# A nanobody interface with Immunity protein 26

The target was Immunity protein 26 from Enterobacterales: MVRKLAERQWVEFKMVNKIVILREDKTQRTWPKKGDVFYFKTNGFKYYFGTVFSNKMSIGPFKNALILCVFDVQHDEISEKIVLDSSSLLLPPIIADNSCWKKGFFHTIHTEEINETMLSKFLFANPINNKVYGLDDTLYEGDVNNMILGERSLCFCDEIIRRVESALND

The starting nanobody, numbered sequentially rather than by an antibody scheme, was: QVQLQESGGGLVQAGGSLRLSCAASGNIRFIIAMGWYRQAPGKEREFVAGINGVGTNYADSVKGRFTISRDNAKNTVYLQMNSLKPEDTAVYYCAAHSAKYNTDYWGQGTQVTVSS

Here is the predicted structure of the unmutated complex.
Amino acid sequence: MVRKLAERQWVEFKMVNKIVILREDKTQRTWPKKGDVFYFKTNGFKYYFGTVFSNKMSIGPFKNALILCVFDVQHDEISEKIVLDSSSLLLPPIIADNSCWKKGFFHTIHTEEINETMLSKFLFANPINNKVYGLDDTLYEGDVNNMILGERSLCFCDEIIRRVESALND
Amino acid sequence: QVQLQESGGGLVQAGGSLRLSCAASGNIRFIIAMGWYRQAPGKEREFVAGINGVGTNYADSVKGRFTISRDNAKNTVYLQMNSLKPEDTAVYYCAAHSAKYNTDYWGQGTQVTVSS
Repeated sequence: MVRKLAERQWVEFKMVNKIVILREDKTQRTWPKKGDVFYFKTNGFKYYFGTVFSNKMSIGPFKNALILCVFDVQHDEISEKIVLDSSSLLLPPIIADNSCWKKGFFHTIHTEEINETMLSKFLFANPINNKVYGLDDTLYEGDVNNMILGERSLCFCDEIIRRVESALND
Repeated sequence: QVQLQESGGGLVQAGGSLRLSCAASGNIRFIIAMGWYRQAPGKEREFVAGINGVGTNYADSVKGRFTISRDNAKNTVYLQMNSLKPEDTAVYYCAAHSAKYNTDYWGQGTQVTVSS
């Protein structure tokens, strides 16, 4: 009897069999800035990190979208300076609003100079017609080899979290 | 792929304290929970304490006496055992749960003996 109860406590405690991003009470309502470094926590033990590469992305009628990247870089503690490069990208760049900050999933640490070489490689493909666009939402007709190709869609928090969680569990 | 290294076991008088450690190494990316089980002679293995990214959990028999904690930098969990009783005598095993493979990893165990 007692042993079965103790085994249930462990089983129930670990029942989530996927890495999920945690929502915390701390929120940020101010719009993220170019160079902001942010973190998020999961149901595991490590912190993950991302960078806001732009807060002036144009996409259709929207002029102030974010370009954010999430990195497959894990640290045991939050630090003021994080060096993140293209080899550690978790998934392609995401065009986003600020809702992950407003809802308490992403938390700004500080602001750093961005990797402009990395930013210069960002392209976004329309998922319907496969036309490719640059940072200013203009048609790109050059070579896409050696570029970093994201999806040309404005993502809100639910979709951002879904994409990041999918990549974390892949 | 995950190795768990336990330490800190030993002999202690009733009412005394011990601190167990378990360091995780290897492919730990998907480890989302760690904890302790124990097994006394002639008994089946039982849950003692667990920790994940959200919080902690304890068996009723140790609540208030044992504390689990984690040093993220060292990928190490600790079990602080206070007010030890002879019935706490057991081999203590570290366990870790992998999200991706839905499986548990186990250490080799460390003996804790509480004399009256």

All structures and binding outcomes described here were computed, and none was measured.

## CDR3 and its neighbouring loops

The first variant carried A99->L in the binder's CDR3, where alanine had rested against target K18. The edit was predicted to weaken binding, so the starting design remained the template, the best design so far and the basis for further edits. The variant could not be placed reliably on the target, perhaps because leucine needed more room than this site offered.

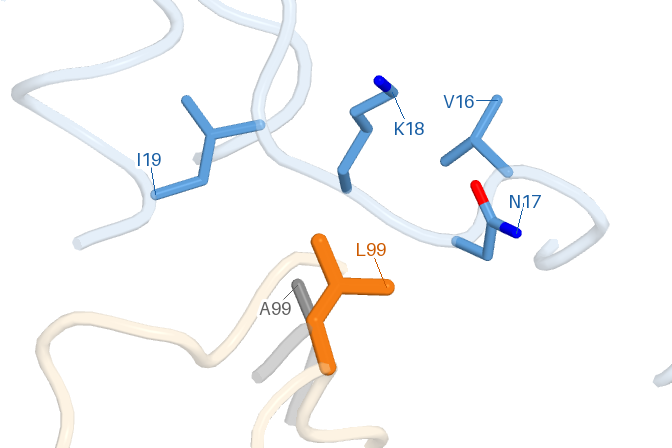
A99->L beside target V16, N17, K18 and I19, with the old side chain gray, the new one orange and target residues blue. Only one of the repeated predictions is pictured each time, with dashes for its possible hydrogen bonds; some don't hold up in repeat predictions, and the text doesn't count them.

Next came I28->Q and M34->Y in CDR1, with Y58->N in CDR2. I28 had lacked a steady partner, M34 had packed against target F45, and Y58 had grazed target Q9. Predicted binding strengthened, and this variant became the template. Q28 brushed target K46, Y34 still met F45, and N58 had no lasting contact, while binder N72 lost its hydrogen bond to the F45 backbone. These contacts did not explain the gain.

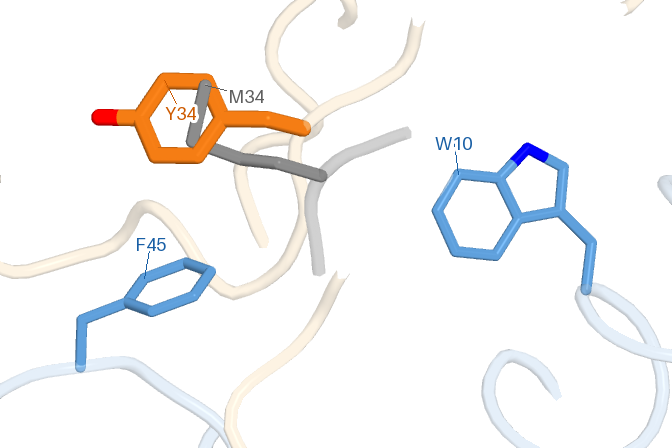
M34->Y with target W10 and F45.

F30->G, N57->L and H97->L altered all three binder loops. F30 had lain against target I19 and N169, N57 against Q9, and H97 against K14, with a hydrogen bond to N17. The combination was predicted to weaken binding greatly and was dropped. No dependable pose emerged. Losing either the phenyl ring or the histidine's hydrogen bond could have contributed.

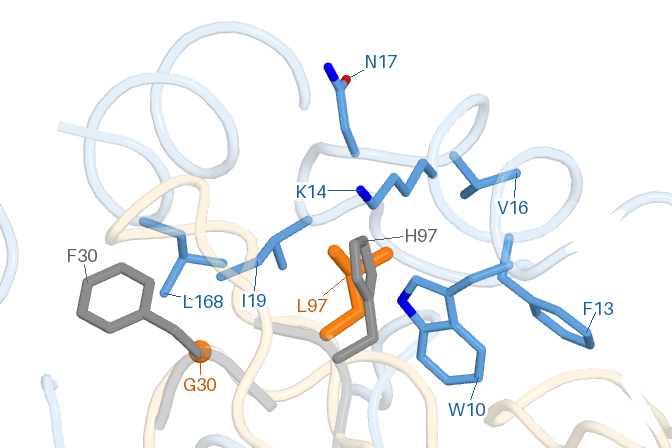
H97->L and F30->G with target residues including K14, N17 and I19.

## CDR1 at the target's C-terminal end

F30->G was then tested alone, removing the ring that touched target I19 and N169. Predicted binding again fell sharply, with no credible placement. This edit was therefore sufficient for a large loss, probably because glycine left a hydrophobic patch uncovered and made the loop more flexible.

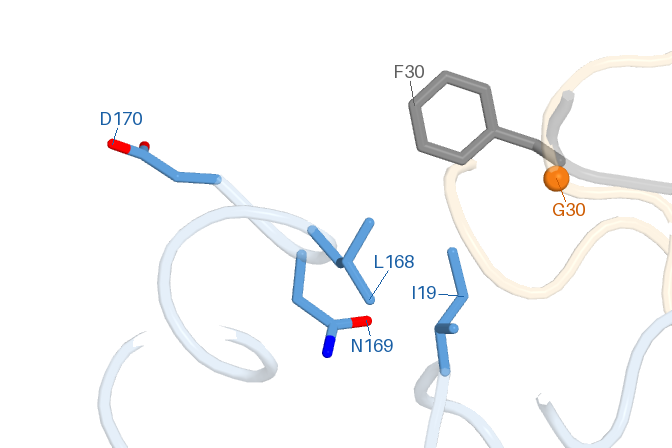
F30->G beside target I19, L168, N169 and D170.

The adjacent edit R29->T replaced an arginine that formed a salt bridge with target D72 and a hydrogen bond to the L168 backbone. It was predicted to weaken binding, and arginine stayed. Threonine only skimmed target Y48 and Q74, although binder framework residue Y37 gained a hydrogen bond to target W10. A short, neutral side chain apparently could not replace arginine's reach and charge.

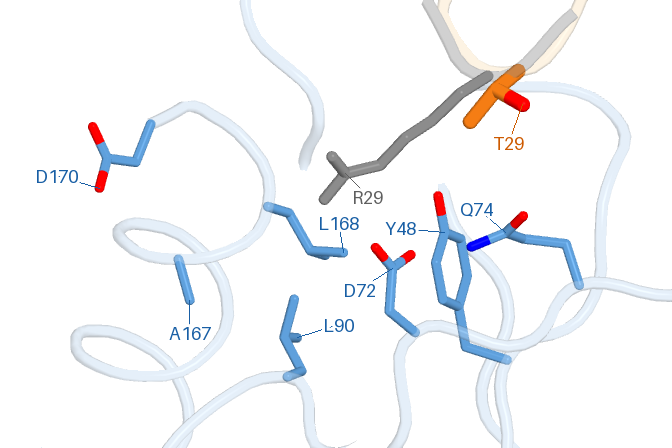
R29->T among target residues including Y48, D72, Q74 and L168.

Another variant combined F30->Y, the reversion Y34->M and, in CDR3, Y101->G. F30 had contacted target I19 and N169, Y34 had contacted F45, and Y101 had no regular partner. Binding was predicted to strengthen, and all three edits entered the template. Y30 kept the I19 contact and added a hydrogen bond to the target D170 backbone. Binder M34 and I31 packed against F45, N72 regained its bond to the F45 backbone, and N75 bonded to target K46, while G101 made no steady contact. The tyrosine hydroxyl plausibly helped, but its share was not isolated.

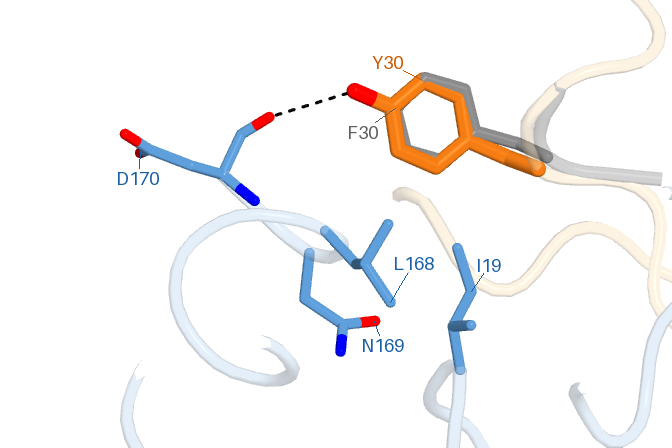
F30->Y beside target I19, L168, N169 and D170.

Y30->N was joined by I51->F and G55->Y in CDR2. Y30 had engaged target I19 and D170, I51 had leaned on F45, and G55 had just reached F13. Computed binding was far weaker, and the template stood. With no trustworthy pose, both the missing ring at position 30 and crowding in CDR2 remained possible causes.

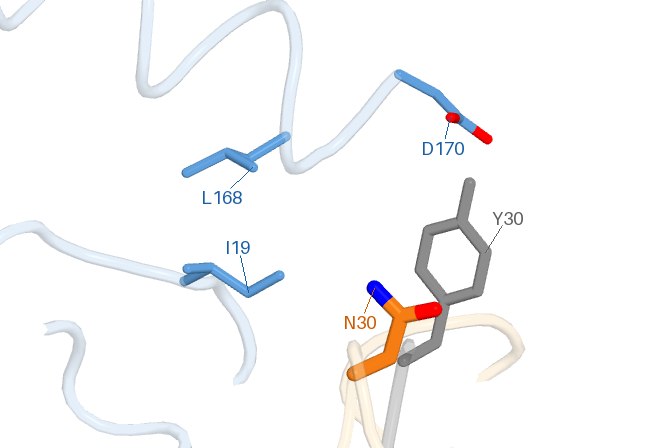
Y30->N with target I19, L168 and D170.

## Where CDR1 and CDR2 meet the target

I32->V, A33->W and G53->L changed residues at the centre of the interface. I32 had touched target N17, N43 and G44, A33 had touched F13, and G53 had shared a backbone hydrogen bond with N43. The edits were predicted to weaken binding severely and were discarded. The binding geometry became uncertain, possibly because large side chains at 33 and 53 kept the backbones apart.

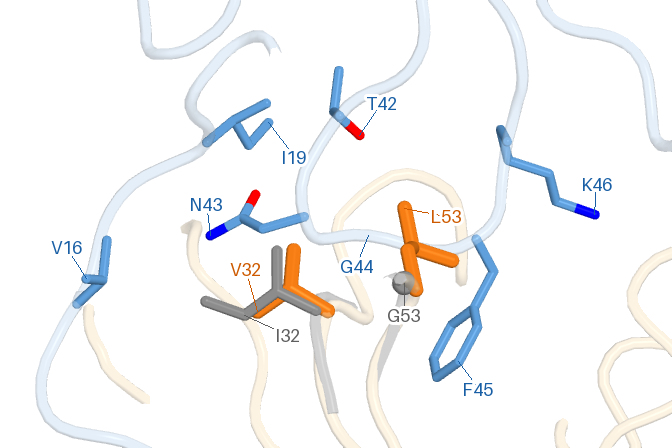
I32->V and G53->L, laid onto the earlier design's pose, near target I19, N43, G44 and F45.

In the variant with Q28->T, Y30->F and N57->V, the old glutamine had brushed target K46, the tyrosine had met I19 and D170, and the asparagine had rested on F13. Predicted binding weakened, so none was kept. T28 still brushed K46, F30 retained I19 without the D170 bond, and V57 met target A6. Binder H97 gained a hydrogen bond to the target K14 backbone, while N75 lost its bond to K46. This fitted a useful role for the Y30 hydroxyl without proving it.

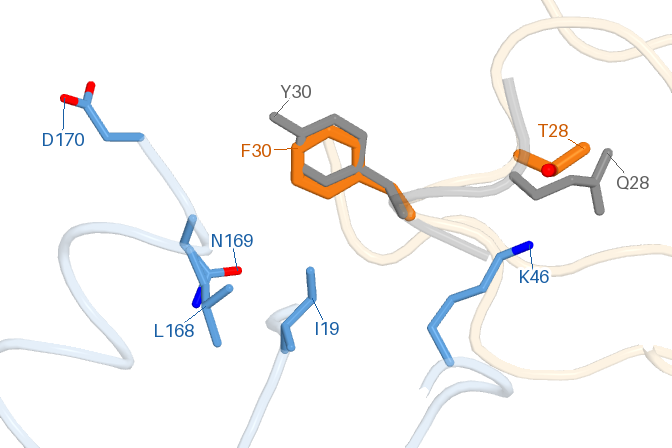
Y30->F and Q28->T with target residues including I19, K46 and D170.

N58->Y restored the original CDR2 tyrosine where asparagine had grazed target Q9. Predicted binding was essentially unchanged, and the template kept N58. Tyrosine found no steady partner, and binder I31 lost contact with target F45. Position 58 seemed too peripheral for this choice to matter much.

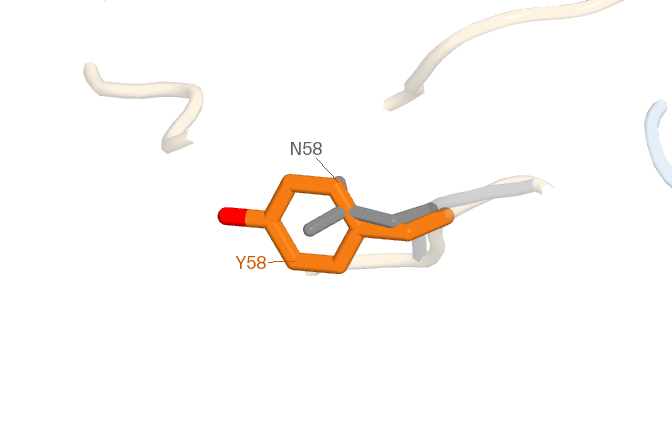
N58->Y, with no target residue close enough to be drawn.

A33->Y, G50->E and G53->E enlarged three small residues in CDR1 and CDR2. A33 had sat against target F13, G50 had lightly touched W10 and F13, and G53 had bonded to the N43 backbone. A large loss of binding was predicted, and the variant was set aside without a reliable pose. Crowding was a likely cause, perhaps compounded by burying charged glutamates.

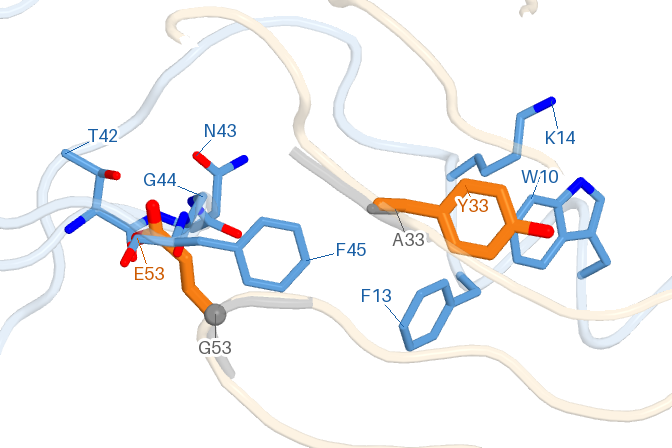
G53->E and A33->Y, laid onto the earlier design's pose, near target F13, N43 and F45.

## Along the target's F13 helix and the following loop

Within CDR3, H97->Y, A99->S and N102->D replaced residues lying against target K14, K18 and N17, respectively. Together they were predicted to weaken binding and were not retained. Y97 reached both K14 and N17, and S99 stayed on K18, but D102 scarcely met N17, and binder I31 left target F45. The looser contacts may have outweighed tyrosine's broader one.

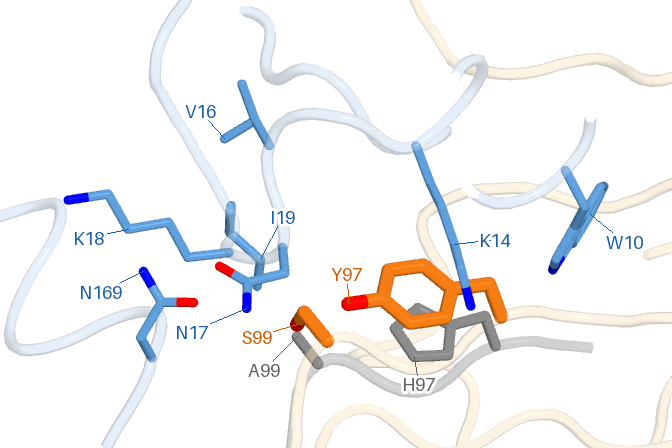
A99->S and H97->Y with target residues including K14, N17 and K18.

I31->Y and G35->L in CDR1 accompanied N52->F in CDR2. I31 had packed against target F45 and N52 against F13, while G35 had no consistent contact. Binding was predicted to weaken greatly, leaving the template unchanged. No convincing complex was modelled. The added bulk might have obstructed the interface or, at position 35, disturbed the nanobody's own packing.

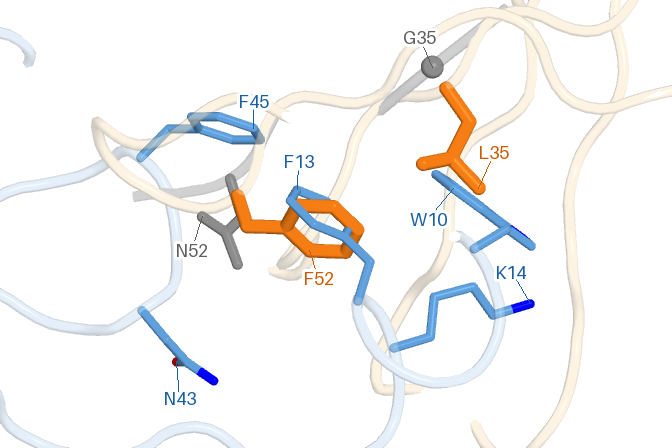
N52->F and G35->L, laid onto the earlier design's pose, near target W10, F13 and F45.

N57->W put a large ring where the CDR2 asparagine had touched target F13. Predicted binding hardly moved, and N57 stayed. Tryptophan covered both Q9 and F13 of the target, but binder A33 lost its F13 contact, suggesting that one contact had been traded for another.

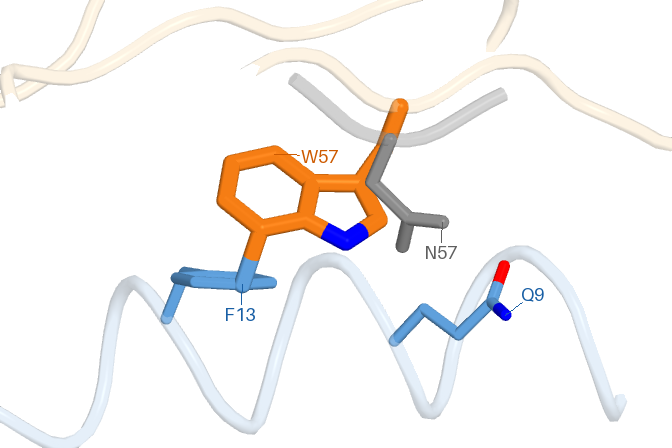
N57->W beside target Q9 and F13.

A33->G removed the CDR1 methyl group that had rested on target F13. This edit was predicted to strengthen binding and joined the template. Glycine only grazed target F13 and F45, while neighbouring binder I32 gained packing against target I19. Less bulk or greater backbone freedom may have let the loop settle, consistent with the losses in both variants that placed aromatic rings here.

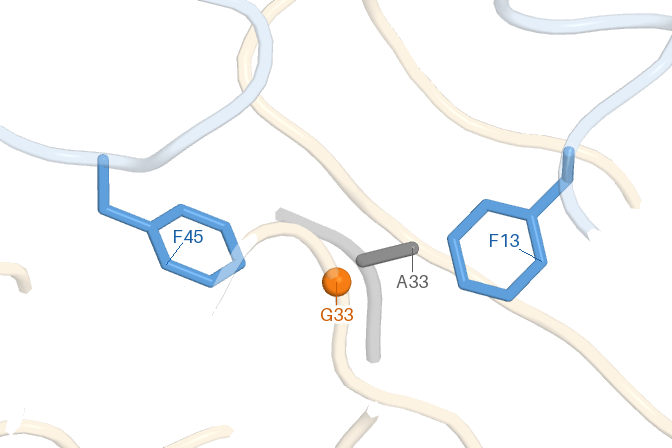
A33->G beside target F13 and F45.

T56->L changed a CDR2 residue with no steady target contact. Weaker binding was predicted, so threonine remained. Leucine found no partner either, yet binder Y30 lost its bond to target D170, I32 its packing on target I19, and N72 its backbone bond to target K46. Threonine may have supported a loop shape that positioned the wider interface.

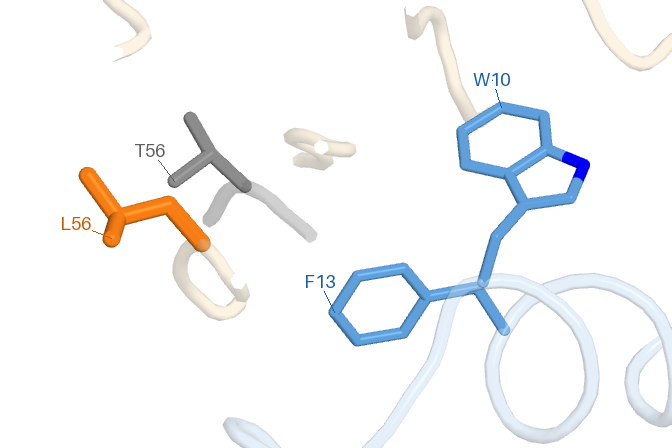
T56->L with target W10 and F13.

N52->D and N57->D in CDR2, with N102->D in CDR3, turned three amides into acids. N52 had lain against target F13, N57 had brushed W10, and N102 had contacted N17. The variant was predicted to weaken binding and was not adopted. D52 and D57 both met W10, D102 hydrogen-bonded to N17, and binder H97 bonded to the target V16 backbone. Binder I31 lost its contact with target F45, and N72 its backbone bond to K46. Stripping water from carboxylates beside an aromatic surface may have cost more than the new bonds returned.

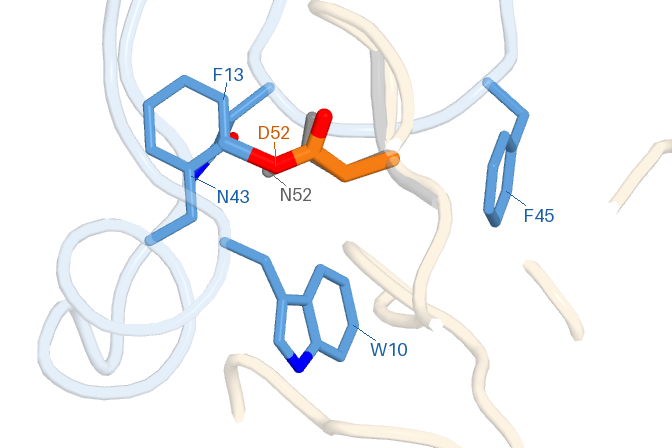
N52->D with target W10, F13, N43 and F45.

## The interface as a whole

The best design carried I28->Q, F30->Y, A33->G, Y58->N and Y101->G: QVQLQESGGGLVQAGGSLRLSCAASGNQRYIIGMGWYRQAPGKEREFVAGINGVGTNNADSVKGRFTISRDNAKNTVYLQMNSLKPEDTAVYYCAAHSAKGNTDYWGQGTQVTVSS

It was predicted to bind far more strongly than the starting nanobody, although confidence in its modelled interface was only moderate.

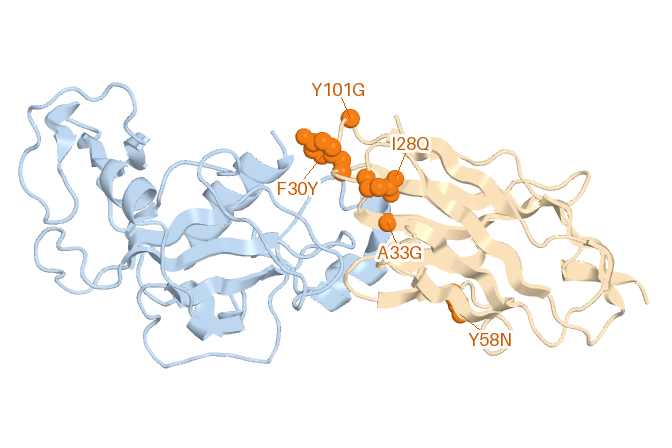
The final complex, with the target pale blue, the binder pale orange and side chains that differ from the start as orange spheres.

The predictions favored a long, positive side chain at binder position 29, where arginine paired with target D72, and an aromatic ring at 30, preferably tyrosine within reach of the target D170 backbone. Hydrophobic binder residues I31, M34 and I51 surrounded target F45 with help from framework R70 and N72, while I32 spanned target N17, I19, N43 and G44. Glycine was preferred at 33, and the best designs kept G53 against the target backbone, N52 on target F13, and H97, a small A99 and a neutral N102 along target N17 and K18.

The predictions disfavored shortening R29, removing the ring at 30, and placing leucine at 56 or 99. Extra bulk in the centre of CDR1 and CDR2, and acidic residues facing the target's aromatic helix surface, also fared poorly, though that evidence came only from combined edits.